Side-chain swaps in a minibinder against a putative nickel-responsive regulator

The target is a putative nickel-responsive regulator from Candidatus Altarchaeota, or possibly one domain of it. Its binding site lies mainly on a face of beta strands, where aliphatic side chains are interspersed with polar and acidic ones.

Target sequence: MVKENIVRIGVSLPEKLLVRFDNMISEMGYANRSEAIRDSMREYIMKNEMKEGKGERIGVISIIYDHDVRGVNDMLIDLQHNYHRVIRSSIHTHLDKHNCMEVVIVRGDVKKIREIKNRLTSVIGVKYSDMLLAIPTEY

Starting sequence of the 64-residue helical binder: NREEEFRALIKALKKLALLAVLLGPEYAPEAIRAIKSGDAKRVQKLAKEYEKAYRKQLNERRAQ

Backbone model:
Amino acid sequence: MVKENIVRIGVSLPEKLLVRFDNMISEMGYANRSEAIRDSMREYIMKNEMKEGKGERIGVISIIYDHDVRGVNDMLIDLQHNYHRVIRSSIHTHLDKHNCMEVVIVRGDVKKIREIKNRLTSVIGVKYSDMLLAIPTEY
Amino acid sequence: NREEEFRALIKALKKLALLAVLLGPEYAPEAIRAIKSGDAKRVQKLAKEYEKAYRKQLNERRAQ
């Protein structure tokens, strides 16, 4: 990891806003204004990245499909090969005579993950699909 | 009905599978067995157990 570079910036703020901010961060126990501003900026960035759907995710895509539909298996295999960079593993099981379940563990860019989820959902024979994502690094 | 069972299963297993990945590889075998059983209640029960384990791990990391 590269050592952190410090950049100095100037900002113009309404006086009443700054006084209120300084009082609040003092009560919260921050050692200085810069420390509090860095935390505030990190929180703002995190909220917007979650809201905008950007960045890396880990997740699960699951589908239930009719394995008797002609071509469905080849289509699912082809799609998974095309997205091999985000697919980490998969679980396949038979639920009954006509229905199979595929559970795909994914990690990568959220845009690519949503793309494969949409492609899997669109395969003729797929009856149900669902997805759950998380940000992989809160540690 | 069967449609409701499938929807319940797919909803429950995504939570269990994600928790197993987050918890680590020692949690994968039992999660895989539950998922392969196709039993939504078994999957739901294990997901609740894994959720408790995950919360405990998070609390321990934050306490350090």

All structures and binding effects described here are computed, and experiments would be needed to confirm them.

At the start, the binder's first helix lies across the strands, reaching from target Asp96 and Tyr128 to Ile58 and Ile105, while its second helix meets target Ile91 and Thr93. Each mutant carries one swap in the binder and is compared with the baseline, the best design up to that point.

The Glu3Lys mutant is predicted to bind about as well as the baseline. Either side chain, near the beginning of the first helix, rests against target Tyr128, so this contact appears indifferent to the sign of the charge.

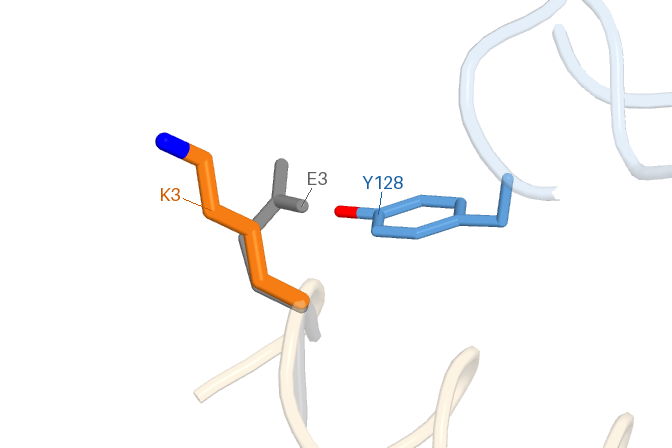
Glu3Lys beside target Tyr128, with the old side chain in gray, the new one in orange and the target in blue. Throughout, dashed lines are the polar contacts of just the one model drawn; the text follows the consensus of the predictions, so the two can differ.

Lys36Asn, placed in the baseline, shifts predicted binding unfavorably. The lysine, in the second helix, lies against target Ile91 and Thr93 and makes a backbone hydrogen bond to the latter. The mutant cannot be placed reliably on the target, so it is only an inference that asparagine is too short and polar to keep this packing.

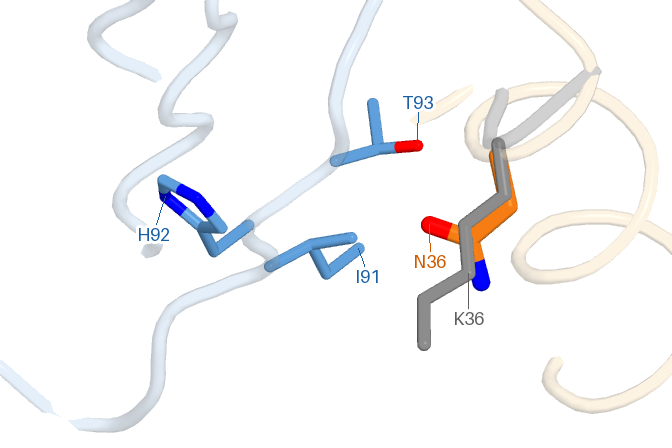
Lys36Asn superimposed on the earlier pose, with target Ile91, His92 and Thr93.

The Arg61Thr swap leaves predicted affinity essentially intact. In the third helix, the arginine has no stable partner, whereas threonine touches target Met1. Binder Arg2 also gains a hydrogen bond to the backbone of target Leu95, with no evident benefit.

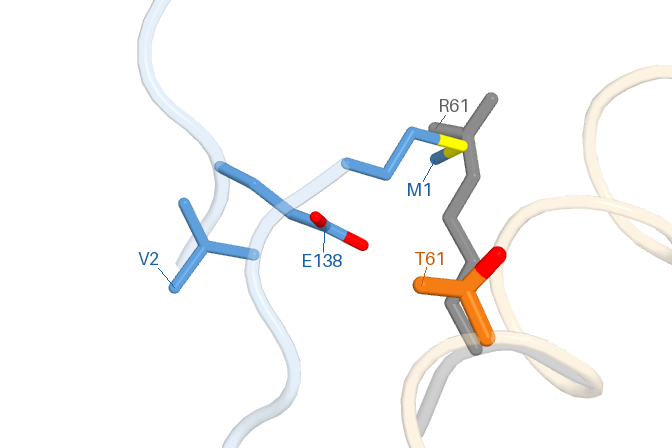
Arg61Thr near target Met1, Val2 and Glu138, with the old binder superimposed on the new pose.

For the binder carrying Arg61Tyr, modelled association is on par with the baseline. The ring reaches target Tyr139, a contact arginine lacks, but touching either end of the target chain seems to add little.

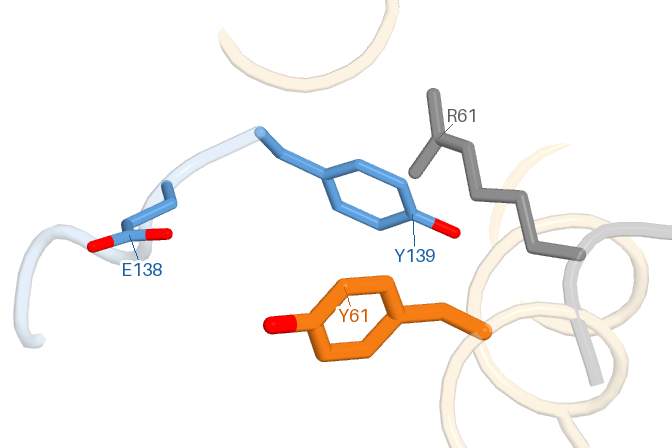
Arg61Tyr with target Glu138 and Tyr139.

Against the target, Phe6Leu is predicted to perform better than the baseline, and it is carried forward. In the first helix, phenylalanine sits among target Ile64, Leu95, Asn99 and Tyr128, and leucine keeps all but Leu95. Elsewhere, binder Lys36 loses its backbone hydrogen bond and binder Arg62 approaches the like-charged target Arg42. The contacts thus do not explain the gain, although a smaller, branched hydrophobe may fit more comfortably.

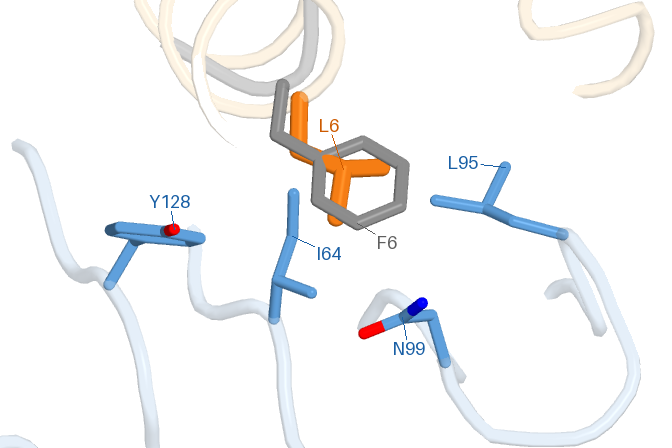
Phe6Leu among target Ile64, Leu95, Asn99 and Tyr128, with the old binder superimposed on the new pose.

The Ile10Val mutant performs on par with the new baseline in the computation. Midway along the first helix, the shorter valine gives up target Ile64, keeps Ser62, Ile63 and Tyr128 through Asp130, and adds a backbone hydrogen bond to Ser62. Packing is both gained and lost elsewhere, perhaps in balance, and isoleucine stays.

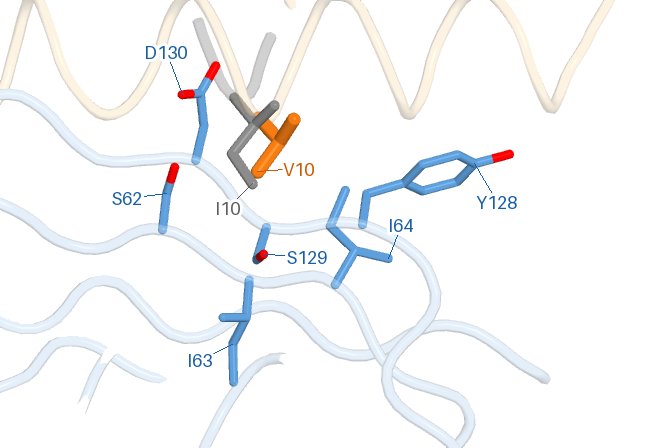
Ile10Val with target Ser62, Ile63, Ile64, Tyr128, Ser129 and Asp130.

Lys14Ala and the baseline are predicted to bind about equally. The first-helix lysine touches target Leu132 and forms a salt bridge with target Asp130, while alanine retains only Leu132. The bridge therefore seems to be worth little, as is common for ion pairs that compete with water.

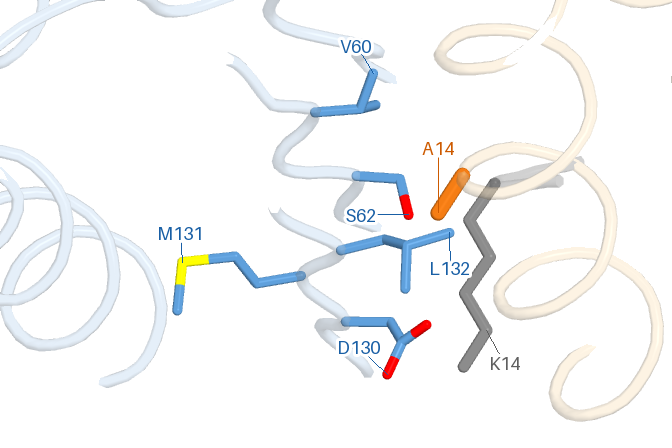
Lys14Ala with target Val60, Ser62, Asp130, Met131 and Leu132.

Introducing Leu6Met shifts predicted binding sharply for the worse. Methionine meets the same target residues as leucine, namely Ile64, Asn99 and Tyr128, so its partners cannot account for the loss. Since phenylalanine also trails leucine, shape may matter here, and the flexible, unbranched methionine could be particularly costly to hold in place.

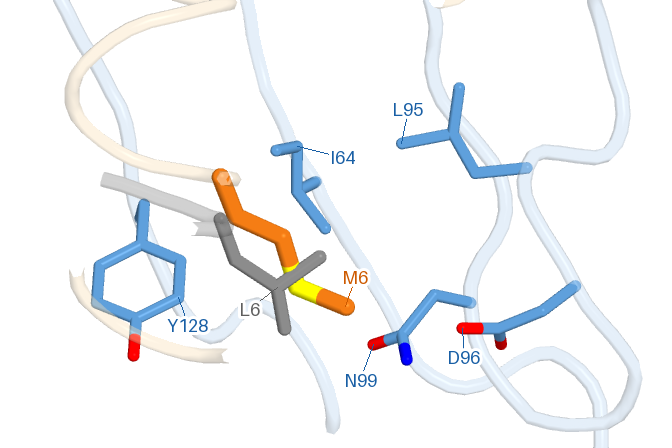
Leu6Met with target Ile64, Leu95, Asp96, Asn99 and Tyr128.

The Leu13Ser swap greatly boosts predicted affinity and joins Phe6Leu in the baseline. Leucine lies against target Met101 and Val103, whereas serine touches only Met101. Nearby, binder Ile10 trades target Ile63 for Met101 and gains a backbone hydrogen bond to target Ser62, and binder Lys14 reaches target Val60. A plausible reading is that the smaller residue lets the first helix settle better onto the strands.

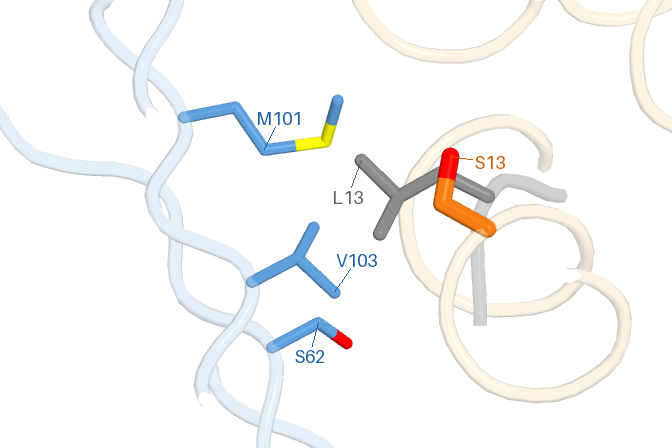
Leu13Ser with target Ser62, Met101 and Val103.

With Gln64His, computed association is level with the baseline. The binder's last residue only grazes target Glu4 as glutamine and has no lasting contact as histidine, consistent with a position outside the working interface.

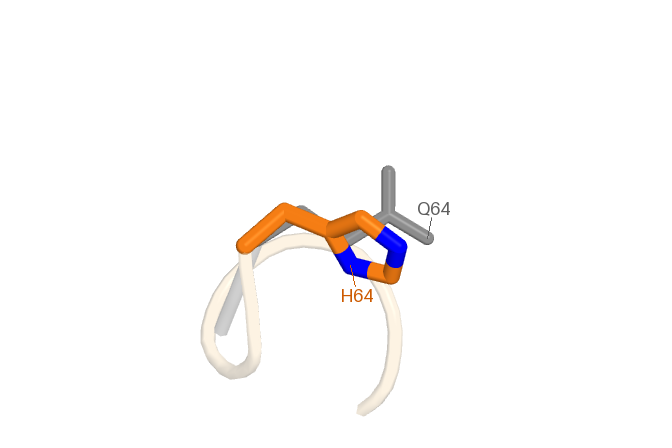
Gln64His, with the old binder superimposed on the new pose and no target residue near enough to draw.

The Arg62Trp mutant is expected to perform much like the baseline. The third-helix arginine forms a salt bridge with target Asp39 but also lies against the positive target Arg42. Tryptophan instead meets target Glu4, Ile6, Arg38 and Tyr139, while binder Arg55 takes up the bridge, which may make the exchange an even one.

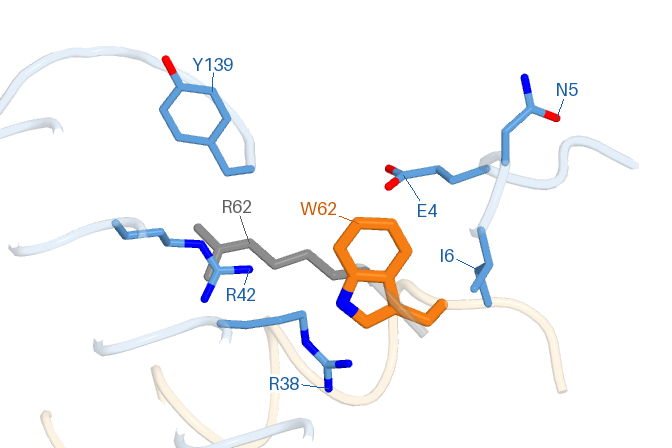
Arg62Trp near target Glu4, Ile6, Arg38, Arg42 and Tyr139, with the old binder superimposed on the new pose.

Against the target, Asn59Lys matches the baseline in predicted performance. This third-helix asparagine makes no persistent contact, and lysine merely brushes target Gly29 and Glu35, forming no salt bridge despite the opposite charge of the glutamate.

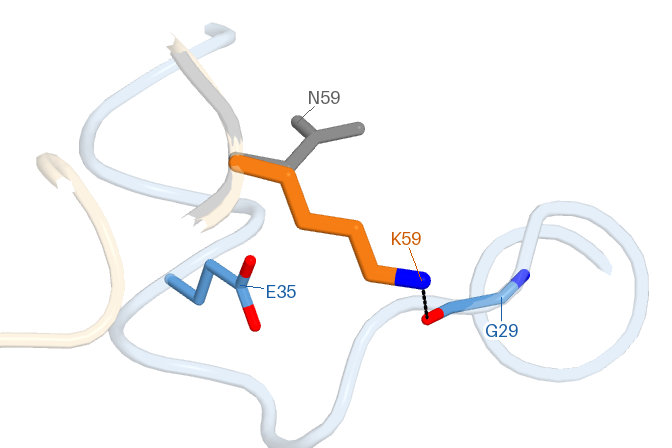
Asn59Lys near target Gly29 and Glu35, with the old binder superimposed on the new pose.

The Lys14Glu mutant is predicted to bind about as tightly as the baseline. The salt bridge to target Asp130 gives way to a pairing of like charges, but glutamate forms hydrogen bonds to target Ser62 and the backbone of target Met131. These may offset both the repulsion and the loss of the backbone hydrogen bond made by binder Ile10.

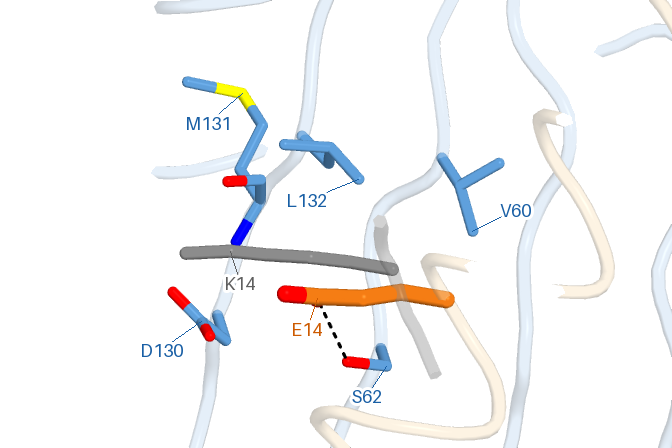
Lys14Glu with target Val60, Ser62, Asp130, Met131 and Leu132.

Arg62Tyr, placed in the baseline, leaves modelled binding where it was. Like tryptophan, tyrosine exchanges the bridge to target Asp39 for contact with target Glu4, Ile6, Arg38 and Tyr139, and the aromatic packing again brings no apparent advantage.

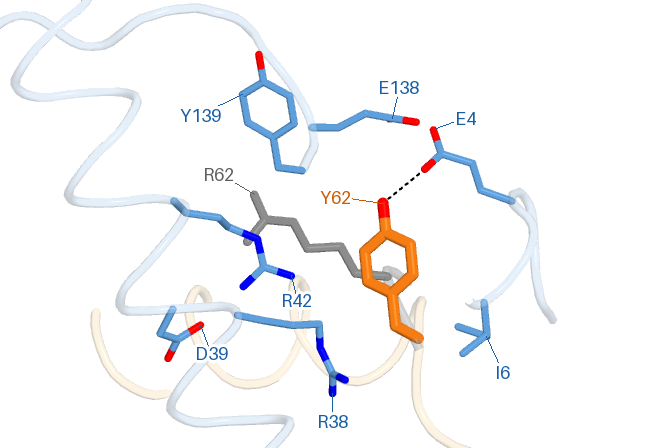
Arg62Tyr with target Glu4, Ile6, Arg38, Asp39, Arg42 and Tyr139.

The Lys14Thr swap raises predicted affinity and enters the baseline. Threonine preserves the lysine's packing against target Val60, Asp130, Met131 and Leu132, and replaces the salt bridge with a hydrogen bond to target Ser62. Glutamate also bonds to Ser62, so the advantage may lie in doing so without placing a negative charge beside Asp130. Among other shifts along the helix, binder Glu3 gains a hydrogen bond to target Tyr128, and binder Leu22 reaches target Ala134.

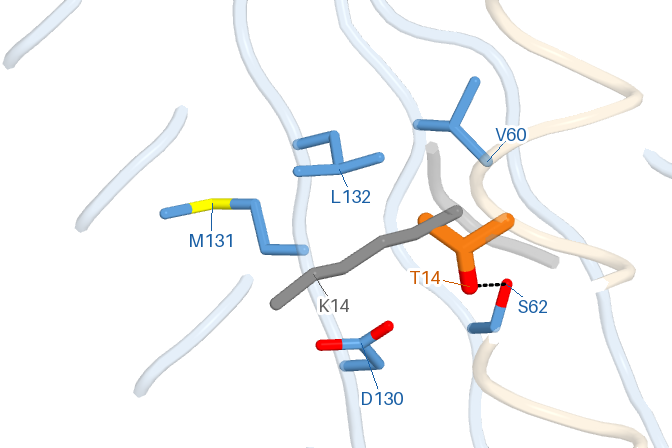
Lys14Thr with target Val60, Ser62, Asp130, Met131 and Leu132.

For the binder carrying Arg62Lys, predicted association is comparable to the baseline. Lysine holds no regular contact, shedding both the attraction to target Asp39 and the repulsion from target Arg42, which may roughly cancel.

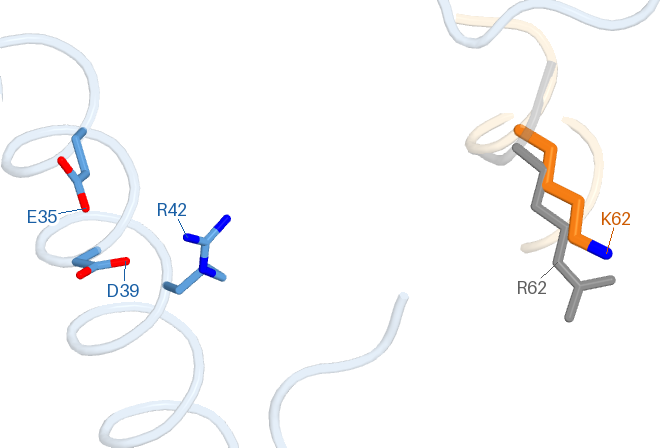
Arg62Lys with target Glu35, Asp39 and Arg42.

The Lys36Tyr mutant is computed to perform on par with the baseline. Both residues lie against target Ile91 and Thr93 and make the backbone hydrogen bond to Thr93, which is present again in this baseline. Taken with the asparagine result, this suggests that packing surface matters more here than charge.

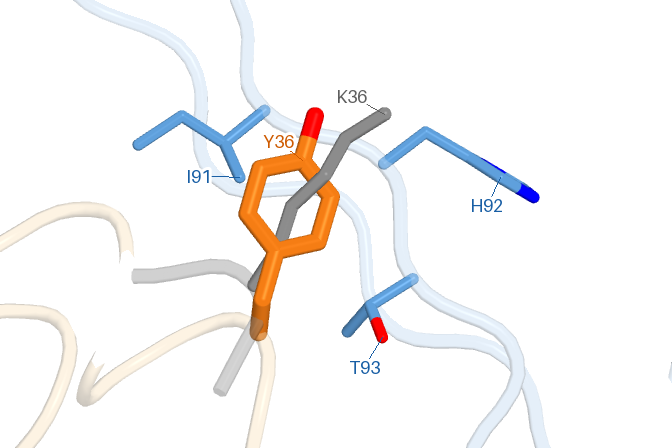
Lys36Tyr with target Ile91, His92 and Thr93.

The best design overall is Phe6Leu+Leu13Ser+Lys14Thr, which has a confidently modelled interface and is predicted to bind far better than the start.

Final sequence: NREEELRALIKASTKLALLAVLLGPEYAPEAIRAIKSGDAKRVQKLAKEYEKAYRKQLNERRAQ

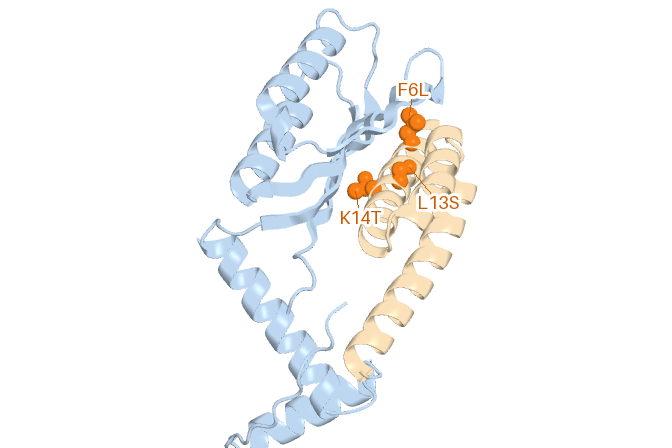
The final complex, with the target in pale blue, the binder in pale orange and the side chains that differ from the start as orange spheres.

The predictions favor a binder whose first helix carries the interface with side chains that fit the target's strands without excess bulk. They favor leucine at binder position 6, an isoleucine or valine at 10, a small residue such as serine at 13, and at 14 a neutral hydrogen-bonding residue such as threonine, directed toward target Ser62. Binder Leu9, Ala17, Leu18, Val21 and Leu22 extend the hydrophobic contact, although none is varied here. On the second helix, Ile32 and Ile35 cover target Ile91, and binder position 36 suits a side chain with the reach of lysine or tyrosine.

The same predictions argue against phenylalanine and especially methionine at binder position 6, leucine at 13 and asparagine at 36. They offer little reward for keeping a salt bridge to target Asp130, or for adding peripheral contacts from the binder's third helix and tail.